Q: What stands out on this target is an arginine on a helix, a positive charge with valine and leucine for close neighbours. The target is a PIN domain-containing protein from *Candidatus* Woesearchaeota archaeon, and the binder is a 67-residue minibinder.
Target sequence: MVVFLDTYAIVEIDTNNQRYRKYVLDSIDVATTIFNLSEVYFVYLKKFGEKEADEIYEIVKVMVVPTDDDIIKEAMKFKLTHQKKRLSMADCIGYITALKLKAKFVTGDYASKELENVEFVR
Starting binder: MSLSDARQYELLARGLIPFAGEPLSDEELALLRRAREAVGVLVEETGDPRVRAFHERLSRFLEEHER

Modelled complex:
């Protein structure tokens, strides 16, 4: 099974949130994007410092899937269509990437909760 | 085992070693044993002292559970 983890989900898994425990067991194939990786690095820099941020970066970067032109264009059209939800660029690219992979989009962001193919975990 | 697979095991093991001390299932312990092997490969492939430190931590955790 393939799951897409956004920035929130990656951080919650790595900080031992019990609600994400089932994704540690049931998900062998984890995907994310370079934009989510960038956000994870920033979160760790702010919360824990450069050493911890470098560590999580090396772990997560091997889970990054390519973001091609078609995904970017489709994601930005999706963002425009759903602009009332105030989804970030990374959320929209991640969501369209998850759809292309036939992966569930796993997030704790309320803005994404009502979208199809979303597994909301908070 | 690919580098990507081994890093995925590393992430999952970091998520399972509980700071809250809750019991682990047999399935979760089996995953941690596979992760110890995978992280051991990462130690050799990367030479990264941070990976080695985590491998030691994971190994100690499993030894304490195995009695």
């Amino acid at each position: 099974m393939v799951v897409f983890l956004d920035t929130y989900a990656i951080v919650e898994i790595d900080t031992n949130n019990q609600r994400y425990r089932k994704y540690v067991l049931d998900s062998i194939d984890v995907a994310t994007t370079i934009f989510n990786l960038s956000e994870v690095y920033f979160v760790y820099l702010k919360k824990f410092g450069e050493k911890e941020a470098d560590e999580i970066y090396e772990i997560v970067k091997v889970m990054v899937v390519p973001t091609d032109d078609d995904i970017i264009k489709e994601a930005m059209k999706f963002k425009l269509t759903h602009q009332k939800k105030r989804l970030s660029m990374a959320d929209c690219i991640g969501y369209i990437t998850a759809l292309k992979l036939k992966a569930k989009f796993v997030t704790g962001d309320y803005a994404s909760k009502e979208l199809e193919n979303v597994e909301f975990v908070r | 085992m690919s580098l990507s697979d081994a890093r995925q095991y590393e992430l999952l093991a970091r998520g399972l070693i509980p700071f809250a001390g809750e019991p682990l299932s047999d399935e979760e312990l089996a995953l941690l044993r596979r992760a110890r092997e995978a992280v051991g490969v990462l130690v050799e492939e990367t030479g990264d002292p941070r990976v080695r430190a985590f491998h030691e931590r994971l190994s100690r955790f499993l030894e304490e559970h195995e009695r």
How does the starting design meet that arginine, and how far can any of this be trusted?

A: The arginine is R21 of the target. In the modelled complex, the binder's E22 and E28 both form salt bridges with it, while binder L12 and L31 pack on target V24 close by. Further along, binder L11 sits on a greasy patch made by target I13, I59 and M63. As for trust, every structure and every outcome here is computed by a prediction model, and none has been tested by experiment. Each trial is judged against the incumbent, the best design so far.

Q: Trial 1 is E28→K, on the binder's helix 2. Does this variant show enhanced predicted affinity over the incumbent?

A: No, it is predicted to be diminished, so the incumbent stays. E28 pairs with target R21 and also packs on target L25. With lysine there, the model no longer places the binder with confidence, so no new contacts can be read. The likely reason is charge: lysine would set a positive group against R21.

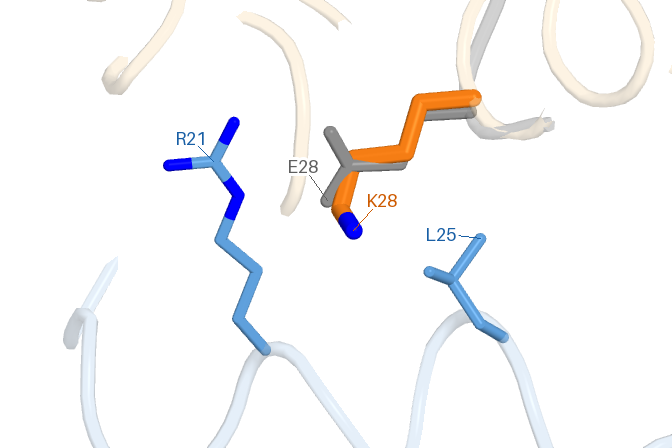
E28→K near target R21 and L25, with the old side chain in gray, the new one in orange, the target in blue, and the variant laid onto the earlier design's pose. Only one of the repeated predictions is pictured each time, with dashes for its possible hydrogen bonds; the text follows the consensus of the predictions, so the two can differ.

Q: Trial 2 is L11→K, on helix 1. Does it do anything to predicted binding at all?

A: Yes, it weakens it, by a large margin, and the swap is dropped. L11 packs on target I13, I59 and M63, and the lysine variant gets no trustworthy placement. Presumably a charged side chain is a poor match for such a greasy patch.

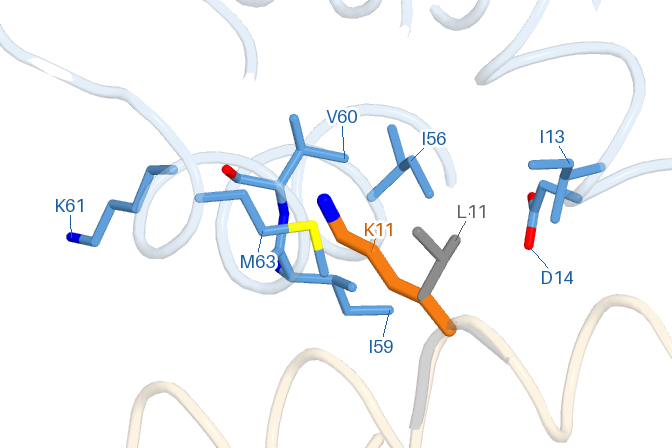
L11→K among target I13, I59 and M63, with the variant laid onto the earlier design's pose.

Q: Trial 3 is L11→A, at the same position. Does it impair predicted binding of this binder to the target?

A: Yes, binding is predicted to be badly impaired, and the incumbent stands. Alanine is not charged, yet the model again finds no reliable placement. Since alanine is greasy but small, the patch probably needs bulk as well as a nonpolar side chain.

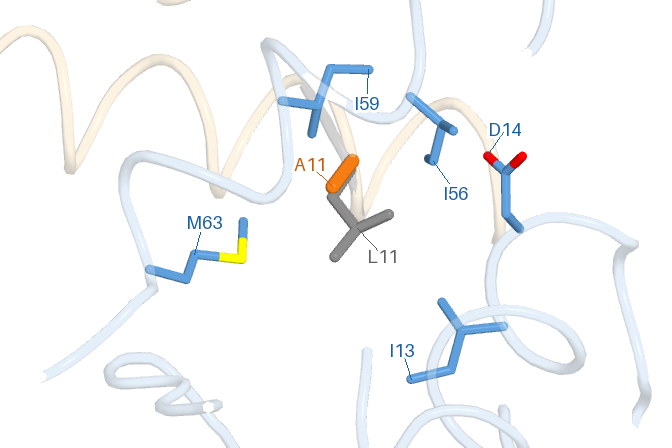
L11→A among target I13, I59 and M63, with the variant laid onto the earlier design's pose.

Q: Trial 4 is E28→D, on helix 2. Could you give me your verdict: a help, a hindrance, or neither for predicted binding?

A: A help, by prediction, and D28 joins the incumbent. The shorter acid keeps the salt bridge with target R21 but gives up the packing on L25, which binder Y9 and L12 now take over. S4 and Q8 lose some contacts at the same time. Keeping the negative charge fits the result, though the contacts don't show why aspartate should beat glutamate.

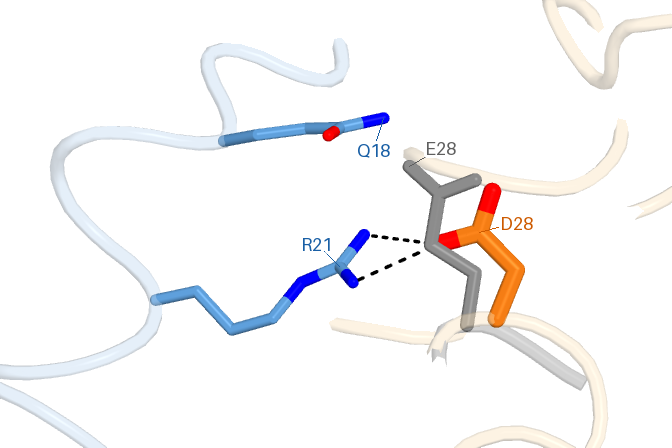
E28→D beside target R21 and Q18, with the old binder laid onto the new pose.

Q: Trial 5 is Q8→L, on helix 1. I'd be obliged if you could tell me whether it improves the predicted affinity.

A: No, affinity is predicted to drop, and steeply, so Q8 stays. It packs on target V24 and V30, which look like suitable company for leucine, but the model has no dependable placement for the variant. The contacts leave this one unexplained.

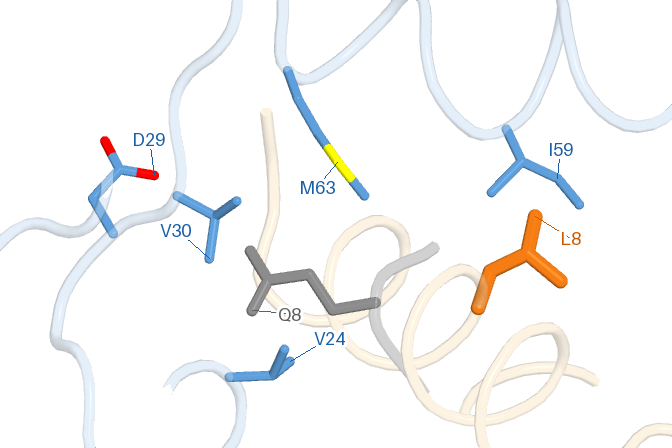
Q8→L near target V24, V30 and M63, with the variant laid onto the earlier design's pose.

Q: Trial 6 pairs R7→Y with Q8→L, neighbours on helix 1. Does the double variant show enhanced predicted affinity over the incumbent?

A: No, it is predicted to be far weaker, and neither swap is kept. R7 packs on target I59 and V62, and Q8 on V24 and V30. The placement is again unreliable. Q8→L alone fared just as badly in trial 5, so this says little about tyrosine at position 7.

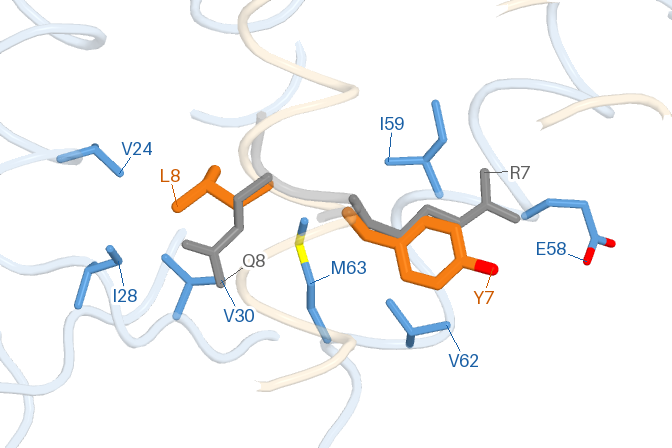
R7→Y and Q8→L near target V24, V30, I59 and V62.

Q: Trial 7 combines D5→R, E10→Y and L16→I, all on helix 1. Do they do anything to predicted binding?

A: Yes, together they weaken it, and the incumbent is unchanged. D5 had no steady contact. R5 gains a salt bridge with target D29 and side-chain hydrogen bonds to the backbone of L25, D26 and I28. Y10 still packs on I59, as E10 did, and I16 packs on R21, which L16 only grazed. Those gains don't explain the loss, and the trial can't say which swap is to blame.

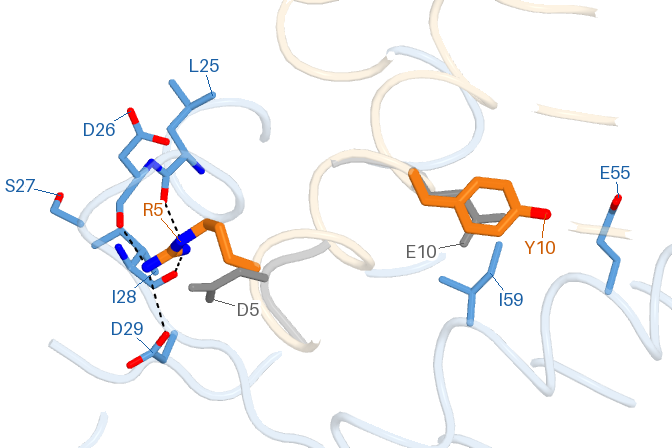
D5→R and E10→Y near target L25, D29 and I59.

Q: Trial 8 combines Q8→L, L11→R and R50→E, the last on helix 3. Does the set impair predicted binding?

A: Yes, severely, and nothing is carried forward. L11 packs on target I13, D14 and I59, while R50 has only slight contact with D54 and E55. The model can't place the variant with confidence. Arginine at 11 puts a charge where lysine already failed, and E50 would face target acids, but the three effects can't be separated.

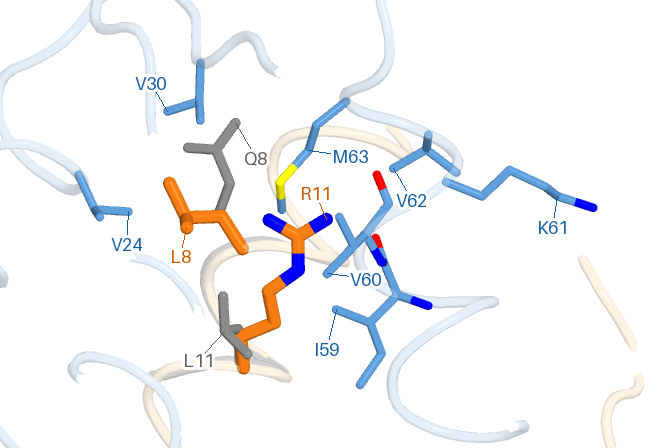
Q8→L and L11→R near target V24, V30, I59 and M63, with the variant laid onto the earlier design's pose.

Q: Trial 9 pairs R7→Y with E10→Y on helix 1. A help, a hindrance, or neither for predicted binding?

A: A help, by prediction, and both tyrosines enter the incumbent. Y7 packs on target I59 and V62 just as R7 did, and Y10 keeps E10's place on I59. Binder R14 loses its own packing on I59. Two aromatic rings probably suit this greasy stretch better than two charged chains, though the credit can't be divided between them.

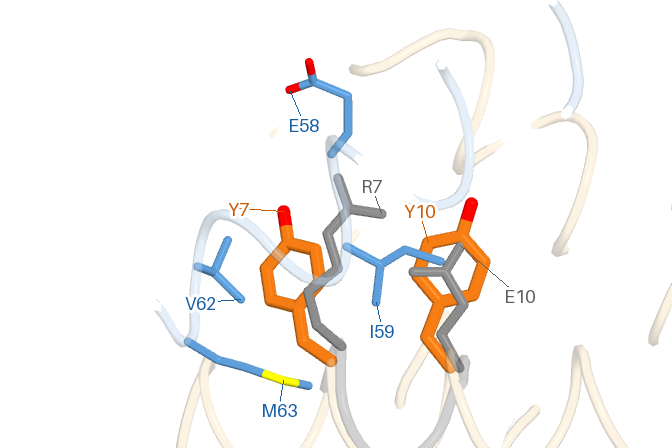
R7→Y and E10→Y near target I59, V62 and M63.

Q: Trial 10 is L12→V, on helix 1. Does it improve the predicted affinity of this binder for the target?

A: Yes, affinity is predicted to improve, and V12 is kept. L12 packs on target I13, R21, V24 and L25, while the smaller valine keeps only L25. Nearby, the side chain of Q8 picks up a hydrogen bond to the backbone of L25 and loses one to V24. Valine may simply give its neighbours more room, but the contacts alone don't settle it.

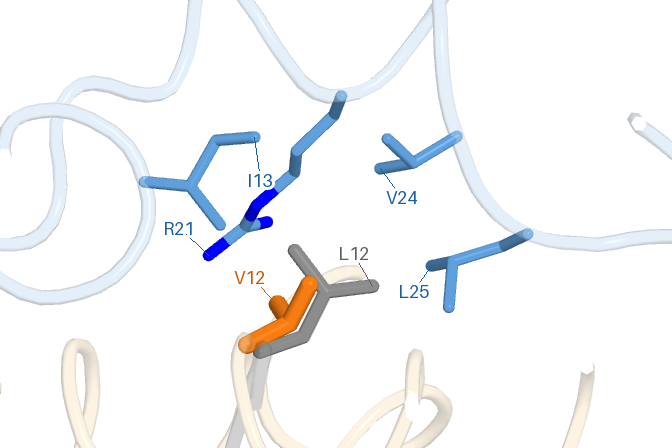
L12→V among target I13, R21, V24 and L25.

Q: Trial 11 is L16→I, on helix 1. Does this variant show enhanced predicted affinity over the incumbent?

A: No, it is predicted to be much diminished, so L16 stays. I16 packs on target R21, where L16 made only light contact. Elsewhere, Q8 loses its side-chain hydrogen bonds to the backbone of L25 and I28, and D5 ends up near D29, acid beside acid. Those side effects probably outweigh the local gain.

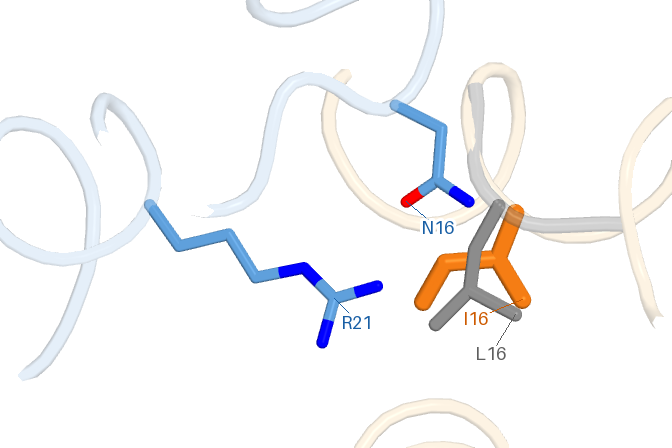
L16→I near target N16 and R21.

Q: Trial 12 is Q8→L, now with Y7, Y10 and V12 in place. Does it do anything to predicted binding?

A: Yes, it weakens it greatly, and Q8 remains. This time the pose can be read. L8 packs on target V24 and V30 but can't replace the glutamine's hydrogen bonds to the backbone of L25 and I28. Y9 and V12 also come away from L25. The added grease probably doesn't repay the lost polar contacts here.

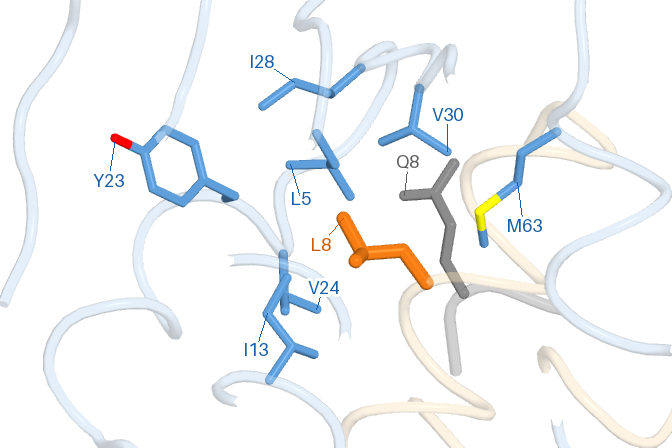
Q8→L near target I13, V24, I28 and V30.

Q: Trial 13 pairs D5→R with Q8→L on helix 1. Does the pair impair predicted binding?

A: Yes, it is impaired, though less than by Q8→L alone, and the incumbent stays. D5 barely meets target S27 and I28, whereas R5 makes side-chain hydrogen bonds to the backbone of V24 and L25. L8 packs on V24, V30 and M63 in place of Q8's hydrogen bonds. Arginine may soften the damage by removing an acid from near D29.

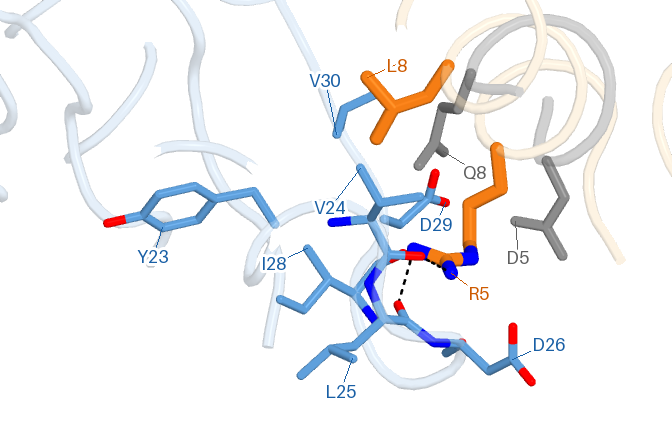
D5→R and Q8→L near target V24, L25, D29 and V30.

Q: Trial 14 combines Q8→L, L16→I and P18→L, all on helix 1. A help, a hindrance, or neither for predicted binding?

A: A help, by prediction, and all three swaps are carried forward. L8 now packs on target I13, Y23, V24 and V30, and I16 on R21. Position 18 has no steady contact before or after. S2 gains a hydrogen bond to D29, and the side chain of S4 gains one to the backbone of V30. These may make up for what Q8 gave. Q8→L and L16→I each failed alone on this same incumbent, so the benefit belongs to the combination, and the part played by P18→L is unknown.

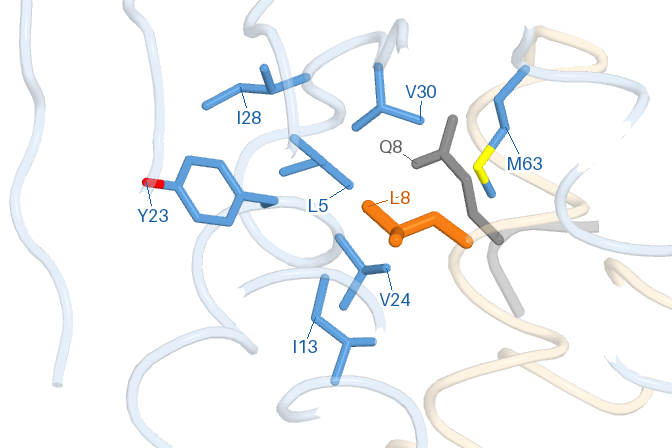
Q8→L, from the trial that also carries L16→I and P18→L, near target I13, Y23, V24 and V30.

Q: Trial 15 is S2→H, in the loop before helix 1. Does it improve the predicted affinity?

A: No, affinity is predicted to drop, and S2 stays. Its hydrogen bond to target D29 disappears, leaving H2 with only a glancing contact, and L8 no longer packs on V30. The bulkier histidine probably fits less well beside D29.

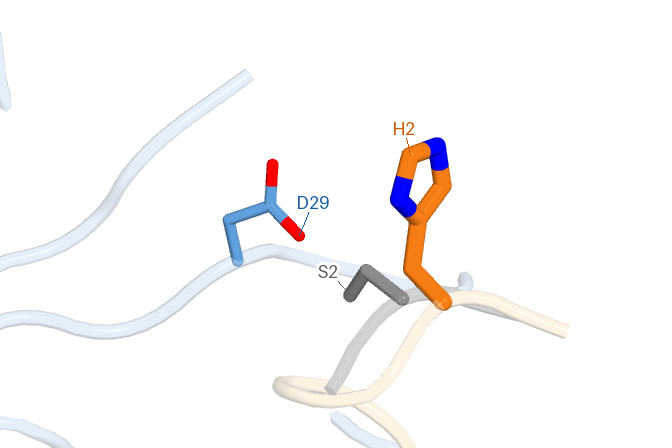
S2→H beside target D29.

Q: Trial 16 pairs D5→R with Y7→R on helix 1. Does the double variant show enhanced predicted affinity over the incumbent?

A: No, it is predicted to be far weaker, and both swaps are dropped. R5 trades packing on S27 for side-chain hydrogen bonds to the backbone of Y23, V24 and I28. R7 still packs on I59 and V62, but S4 and L8 lose their hold on V30. Arginine is probably a poorer partner than tyrosine for that greasy surface, though the two swaps aren't tested apart.

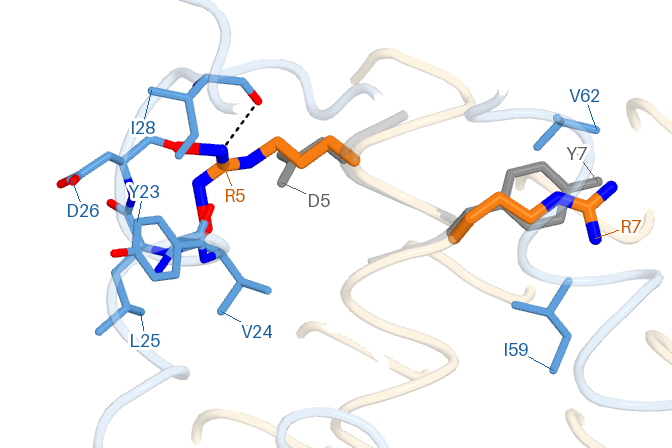
D5→R and Y7→R near target V24, I28, I59 and V62.

Q: Which design ends up on top?

A: The one set in trial 14, carrying R7→Y, Q8→L, E10→Y, L12→V, L16→I, P18→L and E28→D. It is predicted to bind far better than the starting design.
Final binder: MSLSDAYLYYLVARGIILFAGEPLSDEDLALLRRAREAVGVLVEETGDPRVRAFHERLSRFLEEHER

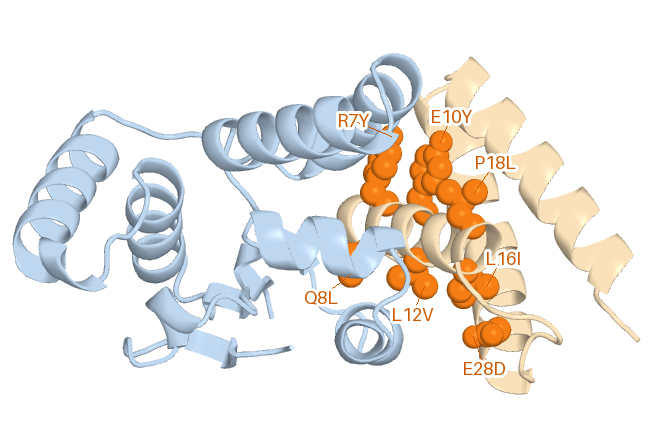
The whole final complex, with the target in pale blue, the binder in pale orange, and the side chains that differ from the start as orange spheres.

Q: So what does this target want from a binder?

A: The predictions favor a large greasy side chain at position 11, against target I13, I59 and M63; alanine and lysine both fail there, and arginine fails in company. They favor an acid at 28 to pair with R21, aspartate over glutamate, and never lysine. Tyrosines at 7 and 10 suit I59 and V62, though they were only seen to help as a pair. Valine is preferred at 12, near V24 and L25, and serine at 2, beside D29.

Position 8 depends on its surroundings. Leucine there pays off only alongside I16 and L18, and glutamine is the safer choice without them. Arginine at 5 is best avoided for now: it adds hydrogen bonds, yet every set containing it loses, and it is never tried alone. The wider lesson is that a new contact is no guarantee of a better prediction, because a swap can also disturb what its neighbours hold.